# Fitting an antibody to archaeal ribosomal protein eL20

The site on the archaeal large ribosomal subunit protein eL20 poses a mixed chemical problem. Greasy side chains from strands and a helix lie close to both acidic and basic residues, so an antibody has to cover the nonpolar surface while accommodating charges of either sign. All structures and binding effects described here are computed predictions, not measurements.

Target sequence: MKAFLVTGSFADPRKEQPFSIEMAAEDEASVREKTLSTIGSRHKMKRWQIKIDKVEEIPADKVESHLVKYQIGA

Starting antibody Fv: VH: QVQLQQSGAELVRPGASVTLSCKASGYMFLFLDIHWVKQTPVHGLEWIGTIATFHDERAYNQKFKGKAILTAGKSSSTAYMELRSLTSEDSAVYYCTGQNRHDYYWGQGTLVTVSA VL: DVVMTQTPLSLPVSLGDQASISCRSSQSLLDSYGNTYLHWYLQKPGQSPNLLIYKVSNRYSGVPDRFSGSGSGTDFTLKISRVEAEDLGVYFCSQSLGIDTTFGGGTKLEIK

Co-folded model of the target and the binder:
């Protein structure tokens, strides 16, 4: 498992909402899909309304989420 | 601004279960990790467990495995903690706290009293 | 479990005094990447705890600069340069090095 940081934004309701989330996953593709599906279901958004600015693998010492740090074995 | 509102005080009988709630106001609930903390005069502050609401993934303090069950209603912006098989030792104030990168918030606490 | 020991348990002060609170961990809180996972909270009377200092010495947003944290390894100190009435309450240290977060027993800062 690797740690990823995802940054982006989405429109909800009428203004852009920035987001940043840490995630344990095997690869970038699964991170992107999980981000899109989770935001879409929670805010009833289509995928084109969700902008992912960056997906970045981060080293364990930069992980701030206690749960993600546990999941990657750090 | 994110605020965490916890459910009201509970008076319950030994052997019963109770479910406490922690509702976030604002858009940030999806991106919070929610931690649950027990406070008693005897033991002070004890971490119970954490739920990453985005992932619906959990980690528990080993001491509370089997006692506490953490869930989240992603669309309702509410985290839940079920306490099972209550005893008098479960009488405490229970807090939820919310965390994302560099933001930390605490709920007001819920008093649980277990009484015959 | 990492045991967190705070001293003193009670710290009576006059307003304007300097206060110093010690926290000791049963093992080093330094990870292999150079981060030290020691934090300080204040619980004011009738309120929930609030974060003051994270990772030894970093003041959380809105925390006055009269609060400072220091230390390394297993020994840590919180200092208040001039105690004000709003600083009264119980101070807790905590560690988050592993998955199991643990807290110190608390130090009550009160008027003598």

Numbering runs sequentially along each chain. Antibody residues are marked heavy-chain or light-chain, and the rest belong to the target. Each variant is made from, and compared with, the working design, meaning the best one so far.

## Heavy-chain Y27G+F31I

In CDR-H1, heavy-chain Y27 rests against Q17, while heavy-chain F31 sits among F10, F19, I21 and I39. The pair of mutations is predicted to be damaging and is dropped. The variant has no reliable pose, so its contacts cannot be read. Removing both aromatic rings may cost too much packing, but neither mutation can be singled out.

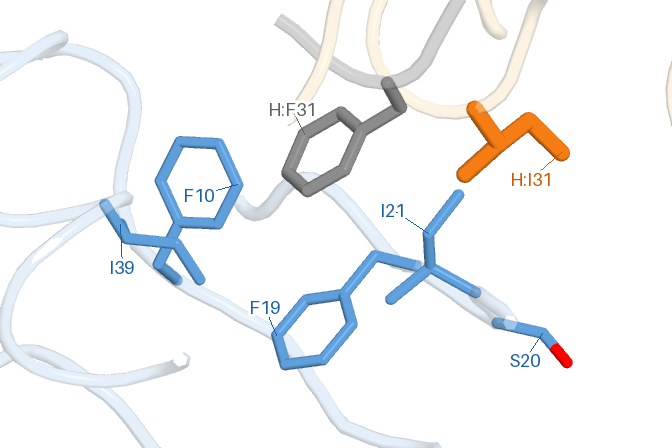
Heavy-chain F31I beside F10, F19, I21 and I39, with the old side chain gray, the new one orange and the target's residues blue. Only one of the repeated predictions is pictured each time, with dashes for its possible hydrogen bonds; the text counts only contacts that most of the models share.

## Heavy-chain T53D

Heavy-chain T53, in CDR-H2, only grazes R42. Aspartate here is predicted to be advantageous and enters the working design. It forms a salt bridge with R42, probably helping by giving that helical arginine a countercharge. Heavy-chain K74, a like charge, also stops pressing against R42.

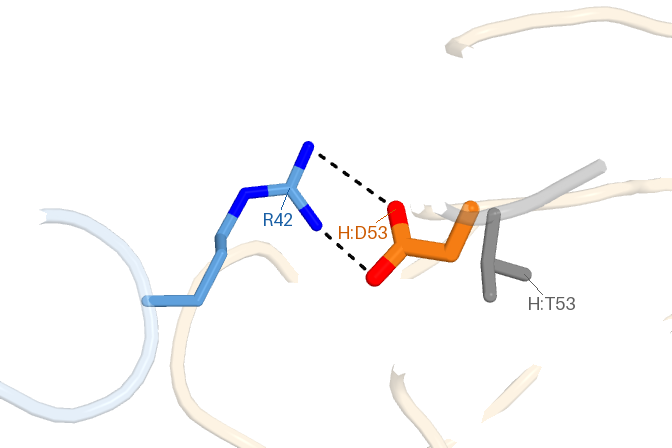
Heavy-chain T53D next to the target's R42.

## Heavy-chain M28S+E57V

Heavy-chain M28 has no stable partner on the target, and heavy-chain E57 in CDR-H2 hydrogen-bonds to Q71. Together the mutations are predicted to be advantageous, and both are kept. The serine hydrogen-bonds to H43, the valine packs against L67, and heavy-chain Y27 trades contacts with F10 and D12 for a hydrogen bond to the S20 backbone. Each new side chain suits its neighbor, polar with polar and nonpolar with nonpolar, so either or both could be responsible.

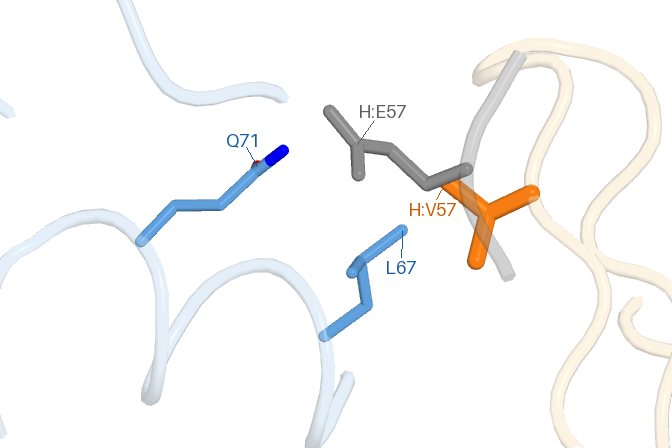
Heavy-chain E57V with the target's L67 and Q71.

## Heavy-chain L30Y

Heavy-chain L30 lies along the target helix, against T38, I39 and R42. The prediction for tyrosine is severely damaging, so leucine stays. The ring keeps only R42, and heavy-chain F54 loses K34. A long, rigid side chain apparently cannot settle where the branched leucine does.

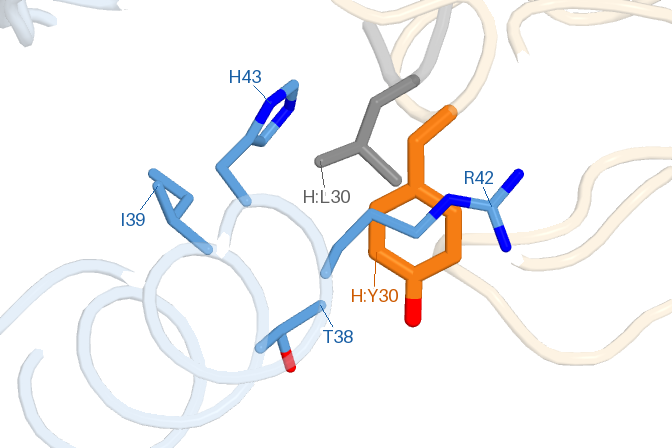
Heavy-chain L30Y near T38, I39, R42 and H43.

## Light-chain G98N

Light-chain G98, in CDR-L3, makes marginal contact with H66. Asparagine is predicted to be tolerated, with no clear gain, and is not adopted. It is just as distant from H66, which suggests the added amide finds little to do.

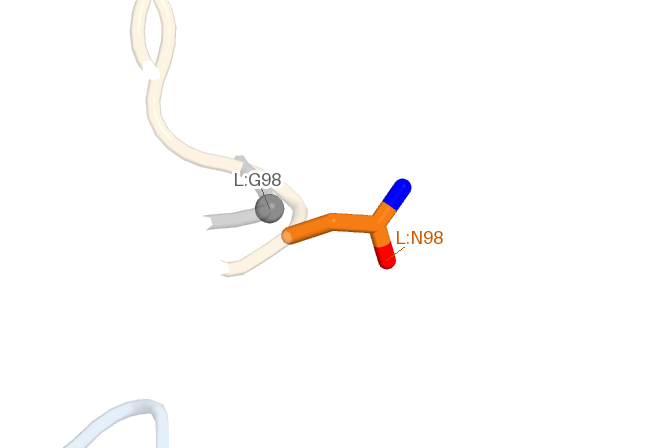
Light-chain G98N, with no target residue near enough to be drawn.

## Light-chain Y37L+K55R

Light-chain Y37 in CDR-L1 packs against H66 and hydrogen-bonds to K69, while light-chain K55 in CDR-L2 forms a salt bridge with E64. This variant is predicted to be damaging and is set aside. Arginine preserves the bridge, but leucine, shorter and lacking a hydroxyl, holds neither of the tyrosine's partners. That makes light-chain Y37L the likelier cause, though it is not tested alone.

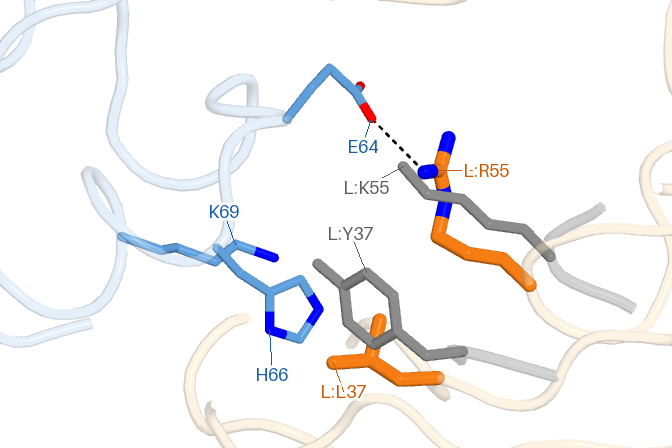
Light-chain Y37L+K55R with E64, H66 and K69.

## Heavy-chain F54Y

Heavy-chain F54 reaches from CDR-H2 to strand residues I21 and M23 and helix residues K34 and T38. The added hydroxyl is predicted to be highly damaging, and phenylalanine remains. Tyrosine retains only T38, and heavy-chain Y27, S28 and R101 lose hydrogen bonds. Burying a hydroxyl without a partner is costly, which may force the ring out of position and disturb the other loops.

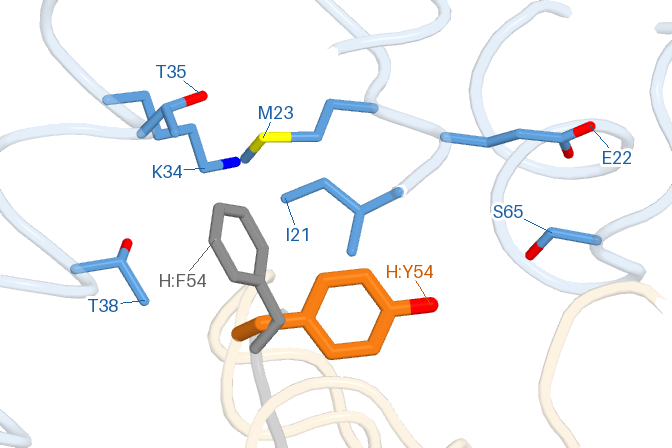
Heavy-chain F54Y among I21, M23, K34 and T38.

## Heavy-chain F31Y

Heavy-chain F31 occupies the hydrophobic cluster of F10, F19, I21 and I39. Tyrosine is predicted to be damaging and is not kept. It gains a hydrogen bond to H43 but gives up F10 and I39, while heavy-chain S28 loses its own bond to H43. The new polar contact seems a poor exchange for the nonpolar fit.

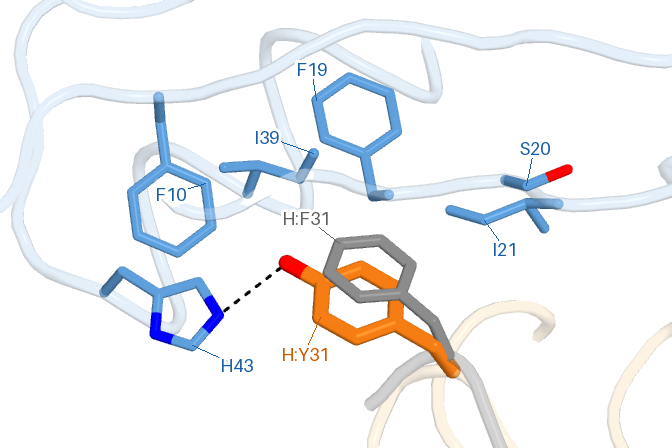
Heavy-chain F31Y with F10, F19, I21, I39 and H43.

## Heavy-chain Q99K

Heavy-chain Q99, in CDR-H3, makes no lasting contact with the target. Lysine comes out as tolerated in the prediction, leaving the working design unchanged. It merely brushes E64, presumably too loosely for the opposite charges to pay off.

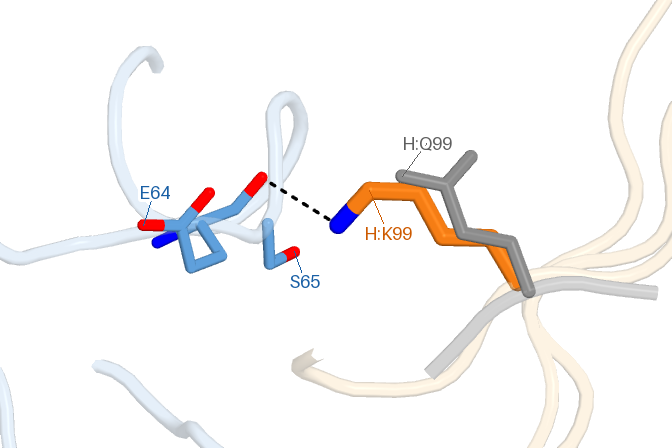
Heavy-chain Q99K near E64 and S65.

## Heavy-chain D53E

Heavy-chain D53 holds the salt bridge to R42. Lengthening it to glutamate is predicted to be neutral, so aspartate stays. The bridge survives, joined by a hydrogen bond from this residue's backbone to R42. Charge appears to matter more than exact length, perhaps because arginine is flexible enough to meet either acid.

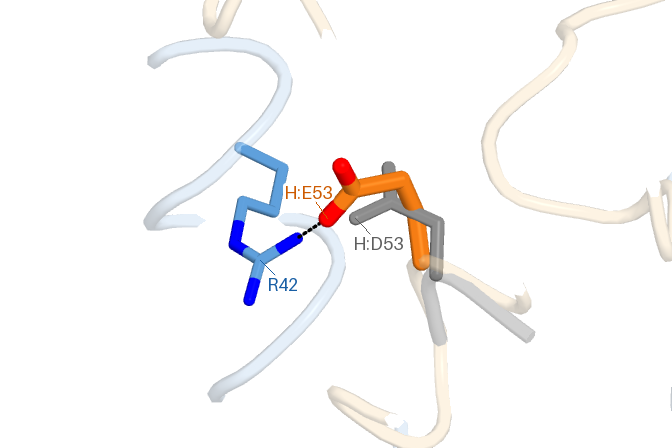
Heavy-chain D53E alongside R42.

## Heavy-chain S28D+F31A

Heavy-chain S28 hydrogen-bonds to H43, and heavy-chain F31 contacts F10, F19, I21 and I39. The combination is predicted to be very damaging and is discarded. Aspartate hardly reaches H43, and alanine touches only I21. Vacating the hydrophobic cluster is a plausible cause, although the lost hydrogen bond may share the blame.

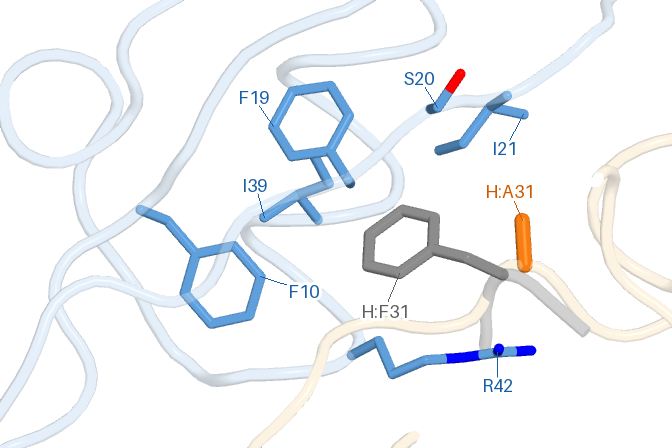
Heavy-chain F31A facing F10, F19, I21 and I39.

## Heavy-chain L30D+R101F

Heavy-chain L30 packs against T38, I39 and R42. In CDR-H3, heavy-chain R101 lies against L5, E22 and E64, with a salt bridge to E22 and a hydrogen bond to the K62 backbone. Replacing both is predicted to be strongly damaging, and neither mutation is kept.

The aspartate bridges to R42 and hydrogen-bonds to H43, but leaves T38 and I39. The phenylalanine still touches E22 and E64, yet loses L5 and cannot make arginine's polar bonds. Either loss could outweigh the new salt bridge.

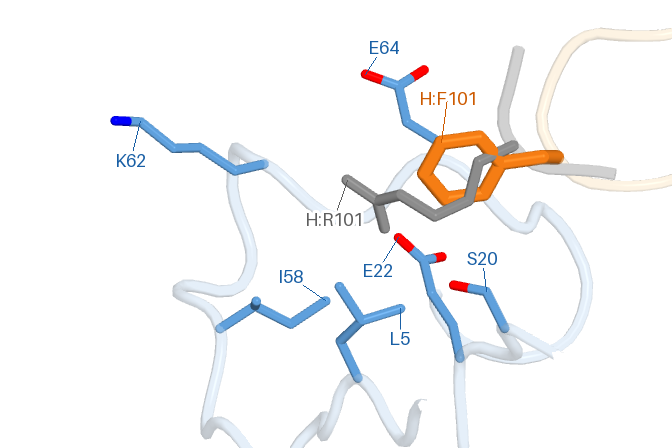
Heavy-chain R101F with L5, E22, K62 and E64.

## Light-chain K55S

Light-chain K55 pairs with E64 in a target loop. Serine is predicted to be severely damaging, so lysine is retained. The short, neutral side chain makes no stable contact. Heavy-chain R101 picks up a bridge to E64 but loses its packing on E22 and its bond to the K62 backbone. The lysine may therefore both satisfy E64 and free that arginine for other partners.

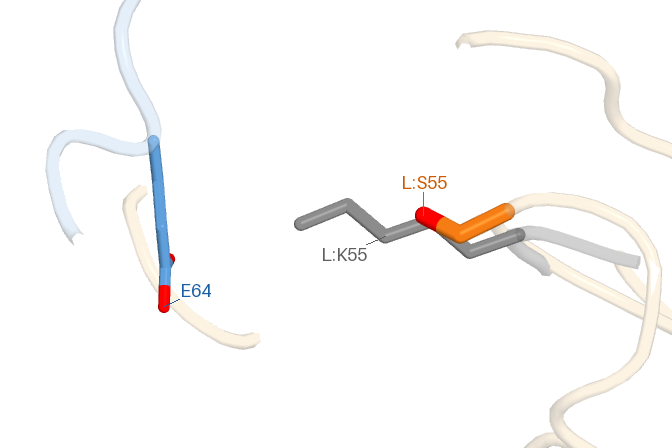
Light-chain K55S opposite E64.

## Heavy-chain H102K+D103K

In CDR-H3, heavy-chain H102 just skims E64, and heavy-chain D103 has no regular target contact. The double mutation is predicted to be advantageous and becomes the working design. Heavy-chain K102 packs against E64 and forms a salt bridge with it, and heavy-chain N100 gains a hydrogen bond to the S20 backbone. Heavy-chain K103 engages nothing directly, but a more positive loop could suit the nearby acids, so the credit cannot be divided.

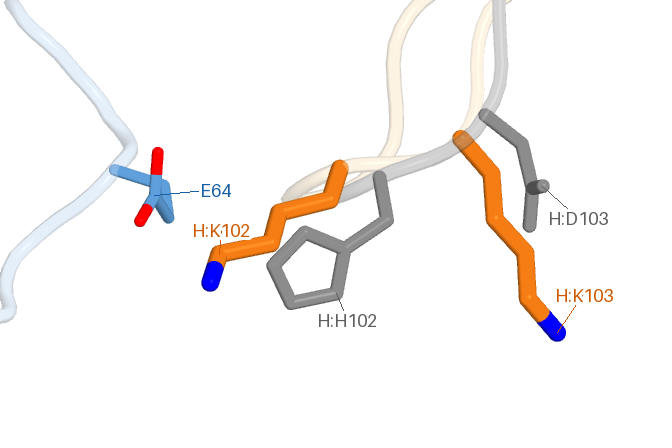
Heavy-chain H102K+D103K near E64.

## Heavy-chain S28M+D53E

Heavy-chain S28 hydrogen-bonds to H43, and heavy-chain D53 bridges to R42. Changing the two together is predicted to be damaging, and the working design stands. Glutamate keeps the bridge, while methionine replaces the hydrogen bond with packing against F10, Q17 and H43. Heavy-chain H55 and N100 also lose their bonds to the target's strand backbone. Since heavy-chain D53E alone was neutral in an earlier background, the bulkier methionine is the main suspect.

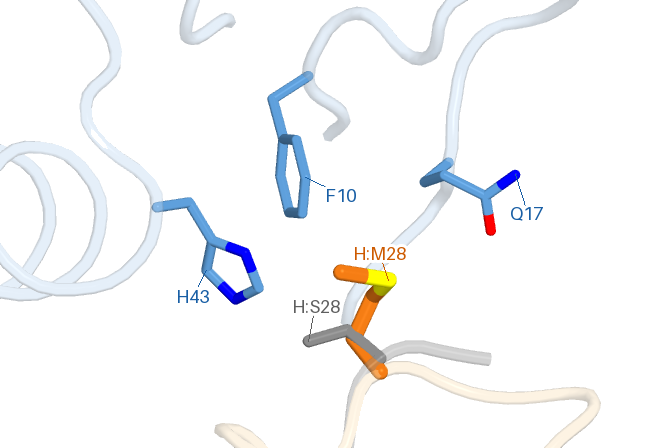
Heavy-chain S28M with F10, Q17 and H43.

## Heavy-chain L30Y with the revised CDR-H3

Heavy-chain L30 still rests on T38, I39 and R42. In this background too, tyrosine is predicted to be highly damaging and is rejected. It reaches T38 and R42 but misses I39, and light-chain Y37 loses its bond to K69. Every replacement tried at this position gives up I39, suggesting that leucine's fit there matters.

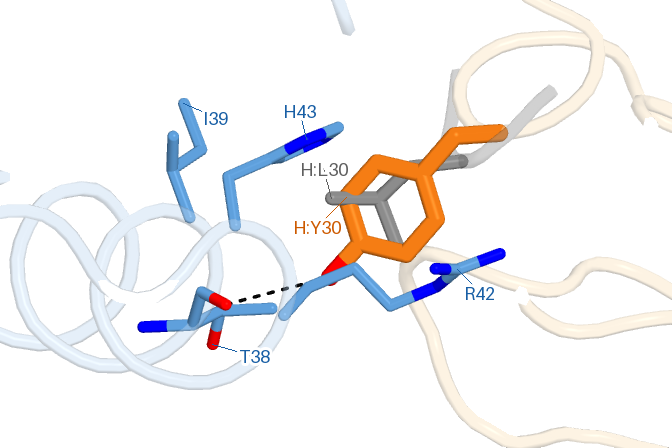
Heavy-chain L30Y beside T38, I39, R42 and H43.

## Light-chain Y33F

Light-chain Y33, in CDR-L1, leans on A60 and D61. Removing its hydroxyl is predicted to be tolerated but brings no clear benefit, so tyrosine stays. Phenylalanine keeps both contacts and also touches A74, implying that the ring does the work here.

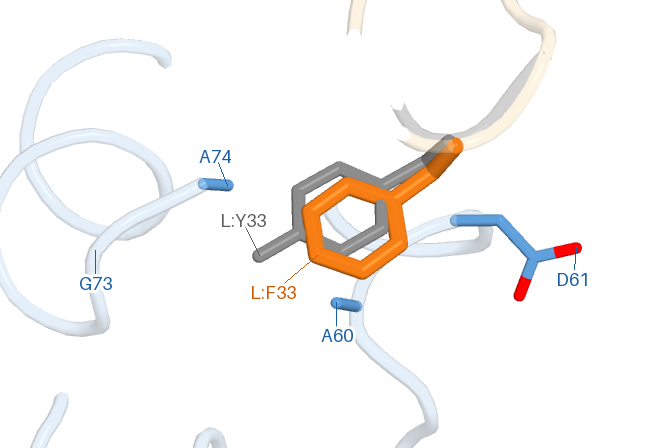
Light-chain Y33F with A60, D61 and A74.

## Heavy-chain F29L

Heavy-chain F29 sits in CDR-H1 without a consistent target contact. Leucine is predicted to be advantageous and is carried forward. It has no steady contact either, and heavy-chain F31 loses I21, so the contacts do not explain the gain. An effect on the loop's shape is possible but unproven.

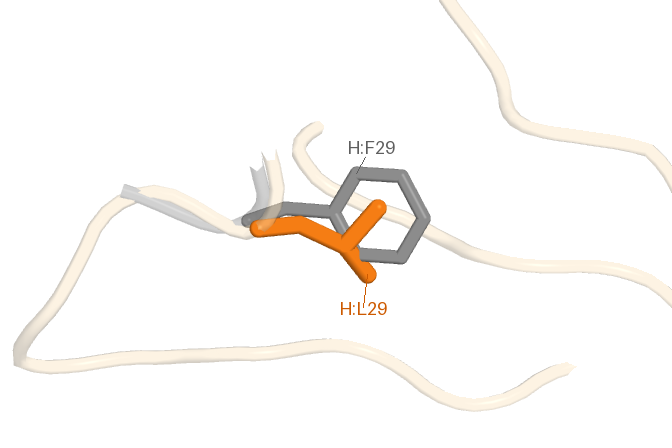
Heavy-chain F29L, with no target residue within drawing range.

## The resulting design

The best design overall carries heavy-chain M28S+F29L+T53D+E57V+H102K+D103K and the original light chain. It is predicted to be far better than the starting antibody, with a confidently modelled interface.

Final antibody Fv: VH: QVQLQQSGAELVRPGASVTLSCKASGYSLLFLDIHWVKQTPVHGLEWIGTIADFHDVRAYNQKFKGKAILTAGKSSSTAYMELRSLTSEDSAVYYCTGQNRKKYYWGQGTLVTVSA VL: DVVMTQTPLSLPVSLGDQASISCRSSQSLLDSYGNTYLHWYLQKPGQSPNLLIYKVSNRYSGVPDRFSGSGSGTDFTLKISRVEAEDLGVYFCSQSLGIDTTFGGGTKLEIK

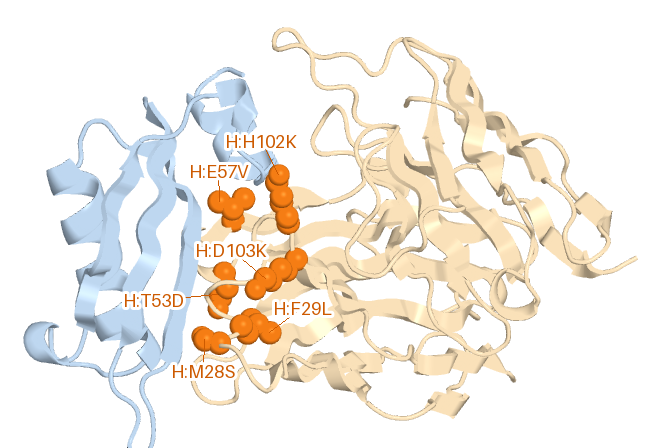
The whole final complex, with the target pale blue, the antibody pale orange and the side chains that differ from the start as orange spheres.

## What this target wants from a binder

The predictions favor a closely fitted nonpolar core: heavy-chain L30 against T38 and I39, heavy-chain F31 against F10, F19 and I39, and heavy-chain F54 against I21, M23, K34 and T38. Tyrosine is disfavored at all three positions, and variants that shrink heavy-chain F31 or charge heavy-chain L30 also fare badly, though those carry second mutations.

Around that core, they favor complementary charges that reach their partners. R42 suits either acid at heavy-chain position 53. E64 calls for a positive side chain at light-chain position 55, and the best design adds heavy-chain K102 beside it while keeping heavy-chain R101 on E22. With less certainty, the predictions also favor a small hydrogen-bonding residue at heavy-chain position 28 for H43, valine at heavy-chain position 57 for L67, and light-chain Y37 for H66 and K69.

Light-chain positions 33 and 98 and heavy-chain position 99 accept the changes tried without clear benefit. The main thing to avoid, on these predictions, is giving up core packing or an established salt bridge, even when a new polar contact appears in exchange.